# Fitting a helical minibinder to an ArsR-type domain

How does a small protein cover exposed aromatic rings while also satisfying the charged groups beside them? That is the problem posed by this site on an HTH arsR-type domain-containing protein from Candidatus Pacearchaeota. A loop rich in phenylalanine lies near a helix bearing a tryptophan, with aspartates and arginines around both.

The target sequence is: MKNDNEMNKSLFLEQLGDTPQLRVLDFLIDNHFFDFPITAIAKGSFVSYNSLRKFFPSMINSGVVAITRRIGKSDYYRLNINHLFVKNLMRLDWSLALSGGKNNSTDEIPVLA

Our starting binder, with three helices and 66 residues, is: MTEPAKEKLRKTYLILMEKHAKSSPETRRMIVNNVKRDVEYYEKNPEDFSEPYIKVLKKFIREVEQ

Modelled complex:
Amino acid sequence: MKNDNEMNKSLFLEQLGDTPQLRVLDFLIDNHFFDFPITAIAKGSFVSYNSLRKFFPSMINSGVVAITRRIGKSDYYRLNINHLFVKNLMRLDWSLALSGGKNNSTDEIPVLA
Amino acid sequence: MTEPAKEKLRKTYLILMEKHAKSSPETRRMIVNNVKRDVEYYEKNPEDFSEPYIKVLKKFIREVEQ
């Protein structure tokens, strides 16, 4: 479960699907201010390291994820918010949040009317 | 603003505060510098979500640099 404190699956995963790739993107969007080694990304996104290794190189190669520093033998990575795909994905993520709640709450919809 | 959007902002602030508090002095400086760069980015590239996000980021900066 993303960020252990969440009681429900994120709106992002709910609307787009719950796949390893989308779990990683959801984690990186929520934490885009930080960089992480690949193992921390796997842990935080609840994706196995072996699964992450299969597609993470394509995220690096496309520029969706960028290397920021190396500490010891570990490379650290961060979501590249300058990338057009990432910008659009963040817009989508925020549009779900901005349109939710009011439209999905029975308290905000006149249930008795 | 919707409750999911407010929750994203609240969560962002809490994650930043927690990670900063648990970090070495060098990592604390890196976190603050990264957040400052992101504020500049969003100020130059506004989105519908940018204004409340910038406010949260600036609140974080003020809190930890005071």

Nothing here is measured in the laboratory: structures and outcomes alike are computational predictions.

At the outset, binder helix 1 runs from the target's W94, A97 and L98 to its loop residues F33 and F34, which helix 2 also reaches. We compare each mutant with the best design so far, which we call the template.

## 1. N34H

We begin with N34H in helix 2, and predicted affinity falls. The asparagine only grazes target F33 and R78, whereas histidine hydrogen-bonds to R78. A new hydrogen bond is evidently no guarantee of progress, and the contacts leave the decline unexplained. We keep N34.

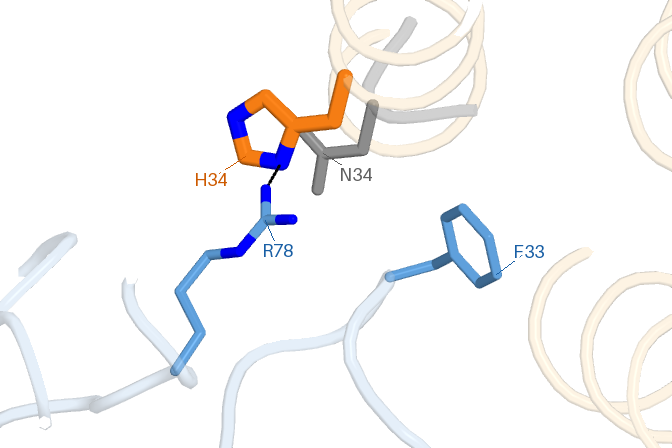
N34H beside target F33 and R78, with the old side chain gray, the new one orange and target residues blue. Only one of the repeated predictions is pictured each time, with dashes for its possible hydrogen bonds; some don't hold up in repeat predictions, and the text doesn't count them.

## 2. A5R and K8F

With A5R and K8F together in helix 1, predicted binding is sharply reduced. In the template, A5 rests against target A97 and L98, while K8 lies on W94 and forms salt bridges with D30 and D93. The mutant cannot be placed reliably. Crowding by arginine or loss of the lysine's charge could be responsible, and we retain neither substitution.

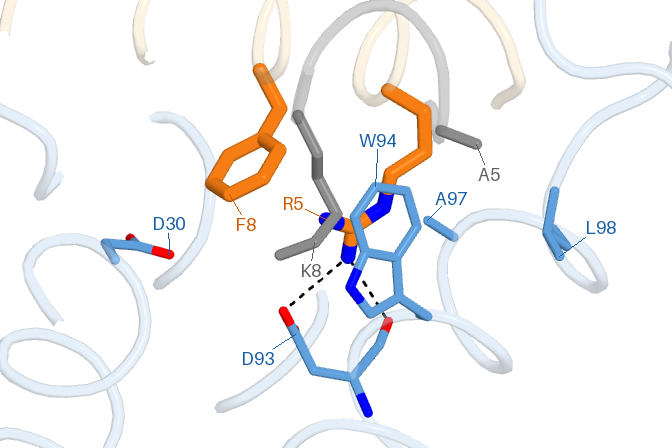
A5R and K8F with target D30, D93, W94, A97 and L98.

## 3. A5P

A5P on its own is predicted to be strongly deleterious. Again the binder finds no dependable position. Proline adds a ring and removes a backbone NH, which may disturb the close approach of helix 1 to target A97 and L98. Alanine stays.

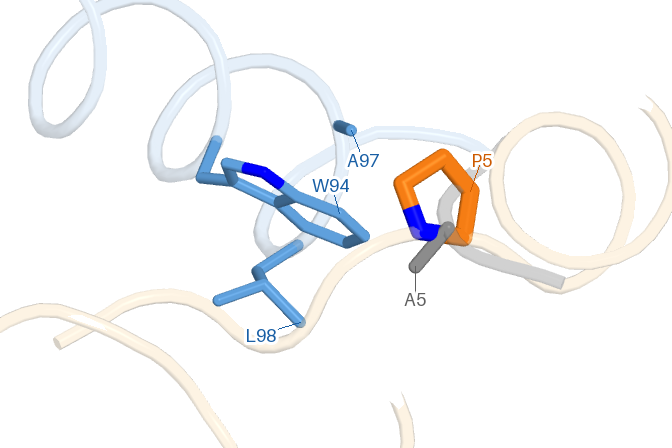
A5P laid onto the template's pose, near target W94, A97 and L98.

## 4. K8Y

Now K8Y, which leaves predicted binding essentially unchanged. Tyrosine gives up the salt bridges, but hydrogen-bonds to target D93 and lies against D93, W94 and A97. Like lysine, it combines a nonpolar body with a hydrogen-bond donor at its tip, which may explain the even trade. The template keeps K8.

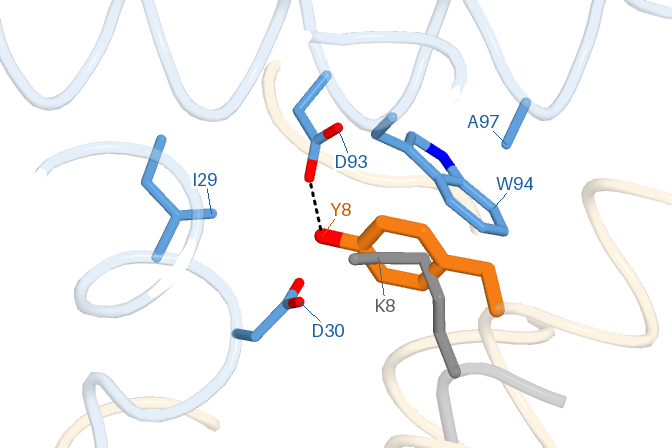
K8Y among target I29, D30, D93, W94 and A97.

## 5. F49Q

F49Q, in the loop before helix 3, makes the modelled interaction much stronger. Phenylalanine leans on target R91 and W94; glutamine stays against W94 and adds a hydrogen bond to it.

Further away, binder N34 gains a hydrogen bond to the backbone of target F33, and binder D38 gains one to target H32, while binder E47 loses its salt bridge with target R91. The benefit may therefore come from the whole interface settling differently. This mutant becomes the template.

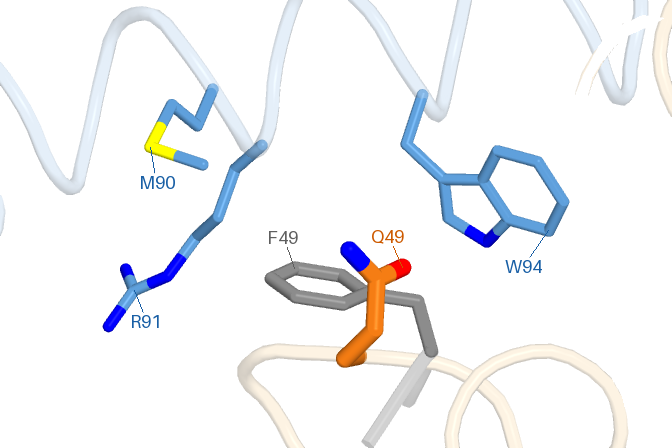
F49Q next to target M90, R91 and W94.

## 6. K8E

When we make K8E, predicted affinity falls steeply. Glutamate still touches target W94, but the salt bridges to D30 and D93 vanish. The binder shifts, and its T2 loses hold of target A97 and L98. Placing a carboxylate near those aspartates probably turns attraction into repulsion, so we stay with lysine.

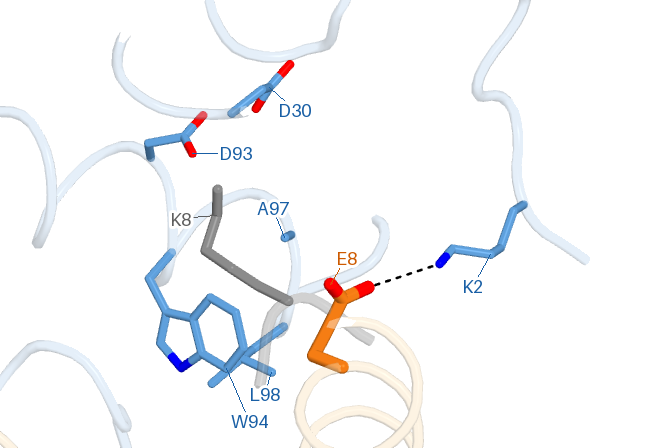
K8E with target K2, D30, D93, W94, A97 and L98.

## 7. K19F

Further along helix 1, K19F ranks far worse. Lysine lies against target F34, and phenylalanine reaches both F34 and F36. More aromatic contact looks attractive on paper, and these contacts do not account for the loss. We discard the substitution.

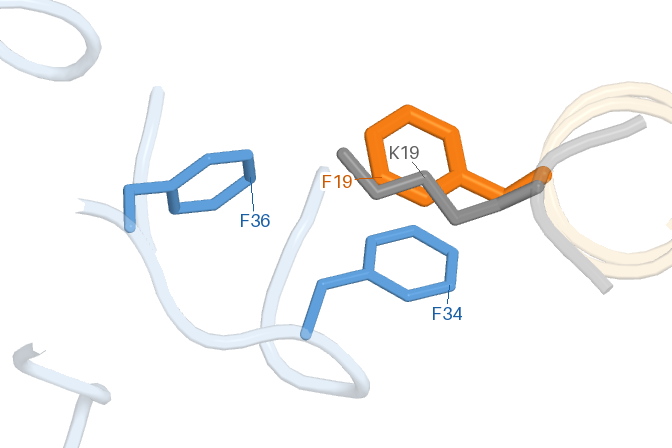
K19F alongside target F34 and F36.

## 8. I31L

I31L in helix 2 greatly weakens the modelled interaction. Both isomers touch target F34, yet with leucine, binder M30 loses contact with target D35, and binder N34 loses its hydrogen bond to the target's F33 backbone. Moving the branch point may change how the helix sits on the loop. I31 remains.

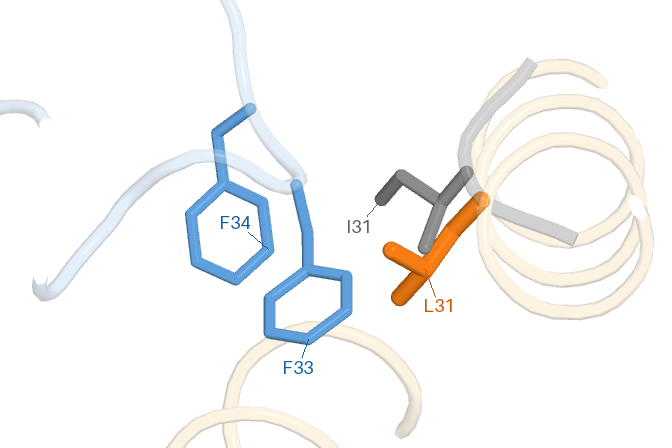
I31L near target F33 and F34.

## 9. I15L and K19H

Combine I15L and K19H in helix 1, and predicted binding is improved. Position 15 stays on target F34, while histidine extends the reach of position 19 from F34 to F36 as well. Phenylalanine makes those same contacts, so reaching F36 is not sufficient; perhaps a smaller, more polar ring suits this spot. We cannot divide the credit, and both substitutions enter the template.

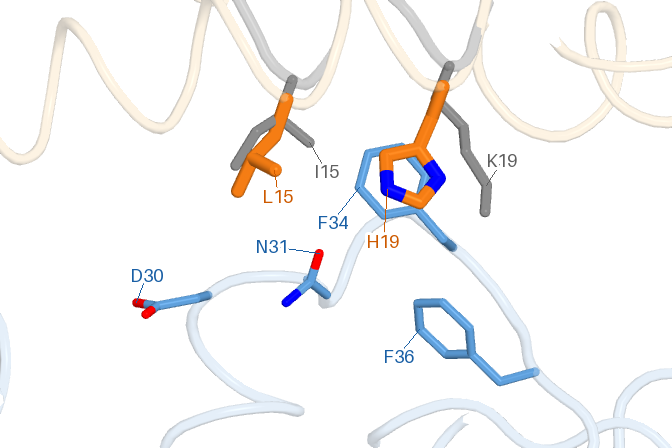
I15L and K19H with target D30, N31, F34 and F36.

## 10. R62S

R62S, in helix 3, is predicted to be neutral. Neither side chain makes lasting contact with the target, so a change in size and charge here plausibly matters little. The template is unaltered.

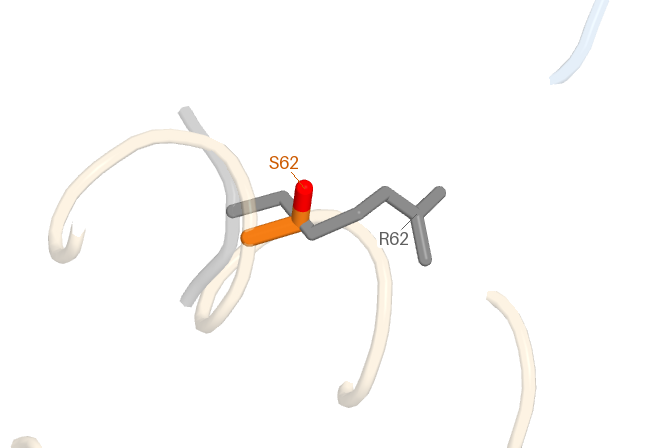
R62S, with no target residue close enough to be drawn.

## 11. P4I and E47R

For the pair P4I and E47R, predicted affinity falls. In helix 1, isoleucine touches the same target residues as proline: L11, A97 and G100. In the loop, either residue at position 47 only brushes target R91. Losing proline's rigidity could hurt, as could bringing positive charge near R91, but we cannot separate the two. Both are dropped.

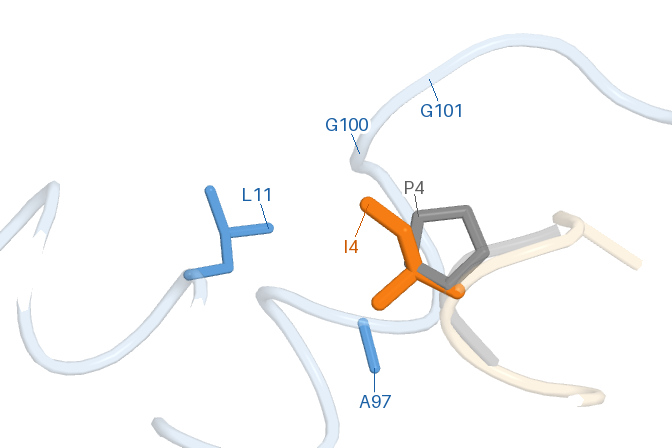
P4I against target L11, A97, G100 and G101.

## 12. D38E

With D38E in helix 2, the modelled interaction gets stronger. Aspartate hydrogen-bonds to target H32; glutamate preserves that bond and also nestles against H32 and F33. Binder K11 gains contact with target D30 too. The extra methylene seems to supply packing without sacrificing the polar partner, and we carry E38 into the template.

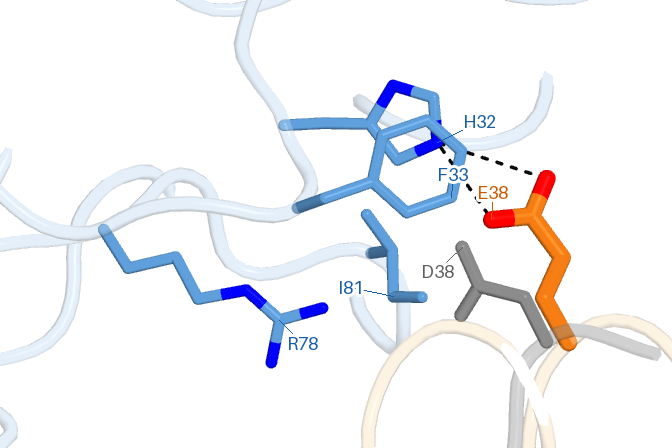
D38E beside target H32, F33, R78 and I81.

## 13. V35I

One turn back, V35I is predicted to be highly deleterious. Both residues touch target F33, but in the mutant, binder K11 and H19 lose their contacts with target D30 and F36, respectively. New hydrogen bonds to target W94 do not compensate. The added carbon may overfill a snug space and displace helix 1, so valine stays.

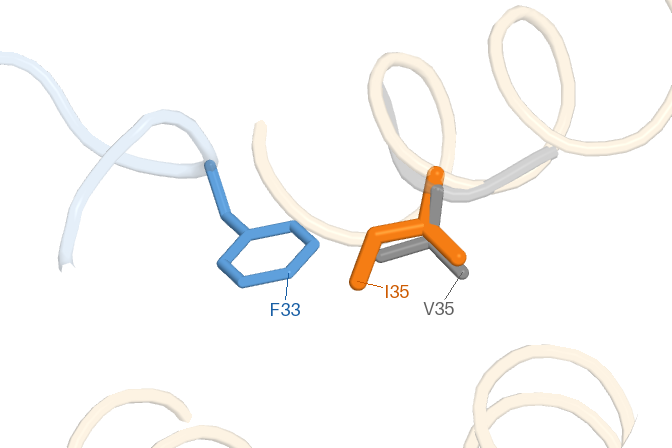
V35I facing target F33.

## 14. Y53F and K59I

Y53F and K59I, both in helix 3, rank about level with the template. Removing the tyrosine hydroxyl breaks a hydrogen bond to target H32, leaving a ring that only skims H32 and F33. Meanwhile, previously unengaged position 59 meets target V111 and L112. The effects may cancel, or both may be small. We adopt neither.

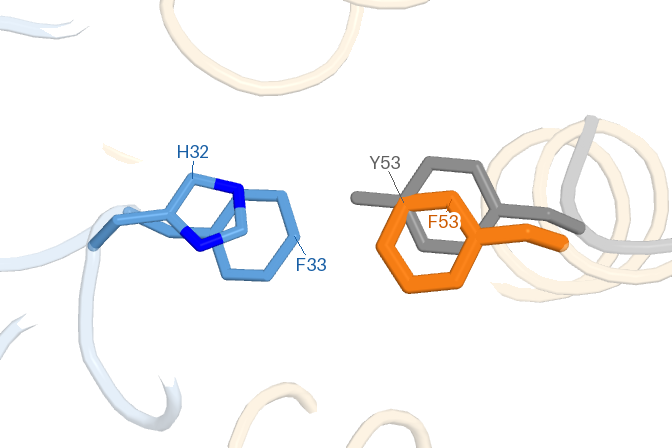
Y53F near target H32 and F33.

## 15. L15I and P52V

Predicted binding is effectively unchanged by L15I with P52V. Restoring isoleucine keeps position 15 on target F34, and valine in helix 3 finds target I109, where proline has no regular partner. This hints that H19 contributes to the earlier gain, although P52V clouds the comparison. The template stands.

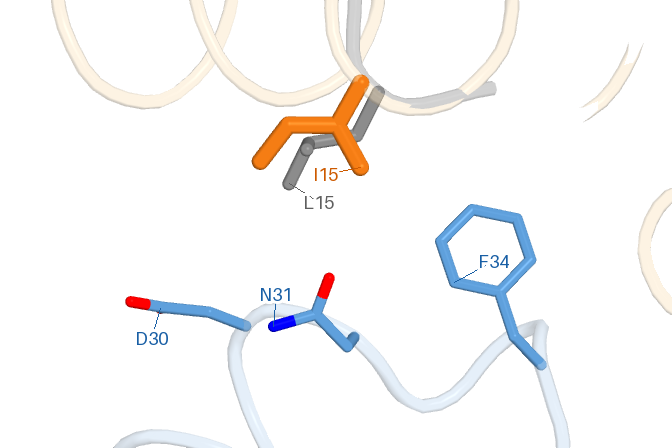
L15I with target D30, N31 and F34.

## 16. Y13M

In helix 1, Y13M is predicted to be neutral. Neither residue engages the target consistently. Binder Q49 regains its hydrogen bond to target W94, which comes and goes between models, without any evident benefit. We keep tyrosine.

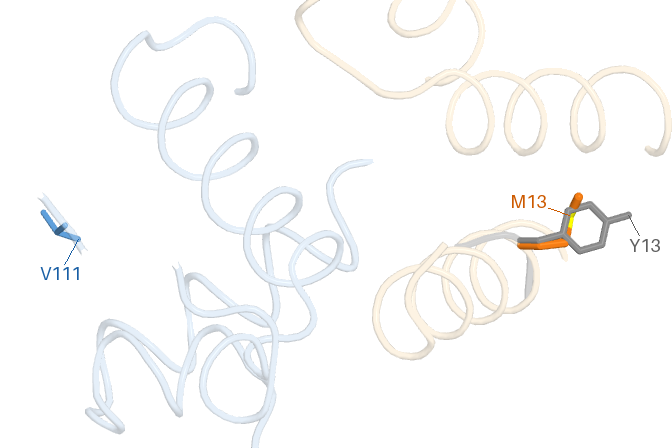
Y13M in the vicinity of target V111.

## 17. K8P and L15V

K8P together with L15V ranks much worse. Proline still touches target W94 and A97 but cannot form lysine's salt bridge with D93, while valine remains on target F34. Binder T2 and P4 also lose contacts. A proline within helix 1 is the likelier culprit, though the shorter valine may contribute. Neither is kept.

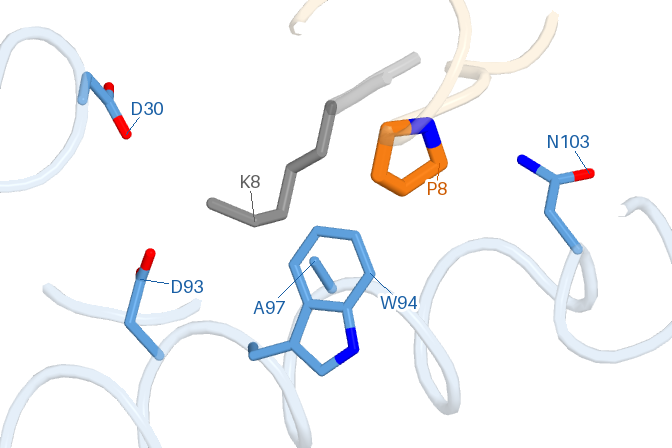
K8P among target D30, D93, W94, A97 and N103.

## 18. L16R

On making L16R in helix 1, we see predicted affinity fall sharply. Leucine covers target F33 and F34, whereas the arginine mutant yields no reliable complex. Forcing a long, charged side chain into this nonpolar contact is probably costly. L16 stays.

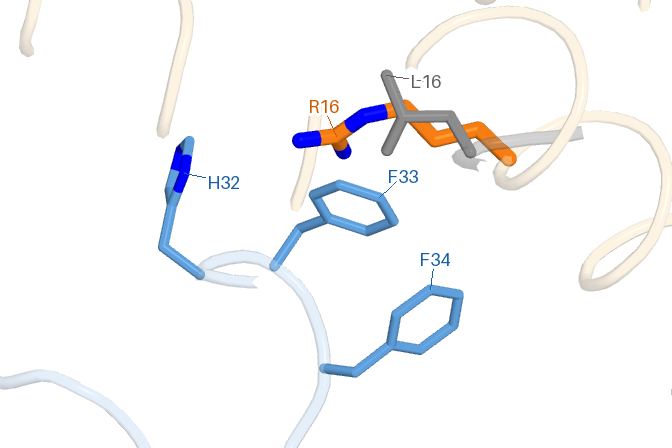
L16R with target H32, F33 and F34.

## 19. L16M and S50E

L16M with S50E leaves the modelled interaction about as strong as before. Methionine holds target F33 but lets go of F34, and glutamate in the loop reaches target L98, where serine has no persistent contact. Position 16 seems to tolerate another nonpolar residue, although E50 could mask a cost. We retain the template.

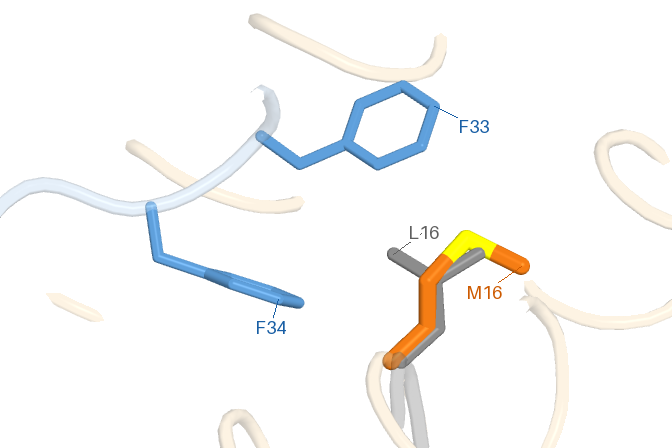
L16M against target F33 and F34.

## What this target wants

The best design carries I15L, K19H, D38E and F49Q. It ranks far better than the start, and its interface is predicted with confidence.

Its sequence is: MTEPAKEKLRKTYLLLMEHHAKSSPETRRMIVNNVKREVEYYEKNPEDQSEPYIKVLKKFIREVEQ

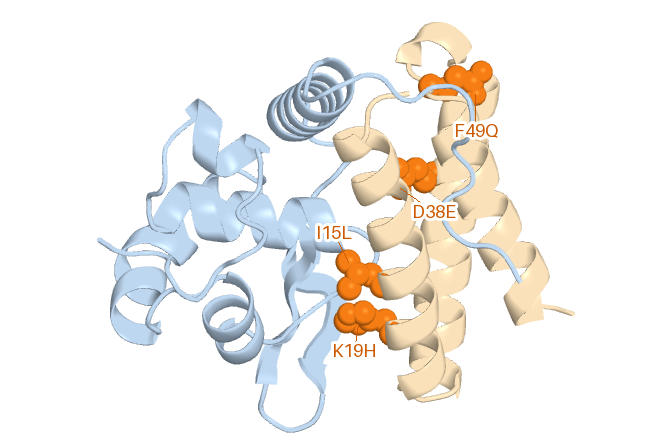
The final complex, with the target pale blue, the binder pale orange and side chains that differ from the start as orange spheres.

The predictions favor closely fitted nonpolar side chains around target F33 and F34, supplied by binder T12, L15, L16, I31, V35 and L57. Shape matters here: even leucine at 31 or isoleucine at 35 is strongly disfavored, as is arginine at 16.

Near target A97 and L98, they favor retaining binder T2, P4 and a small residue at 5. Binder position 8 appears to need a side chain that lies along target W94 and donates a hydrogen bond to D93, as lysine and tyrosine do. Avoid negative charge there, and avoid introducing proline at 5 or 8.

Around this core, the models favor polar groups with suitable reach: binder E38 at target H32, binder N34 at the target's F33 backbone and R78, and binder H19, alongside L15, at target F34 and F36. They prefer glutamine to phenylalanine at binder position 49, although it has no steady contact in the final model. Extra contacts alone are a poor guide; the predictions favor side chains that fit while letting their neighbors keep their hold.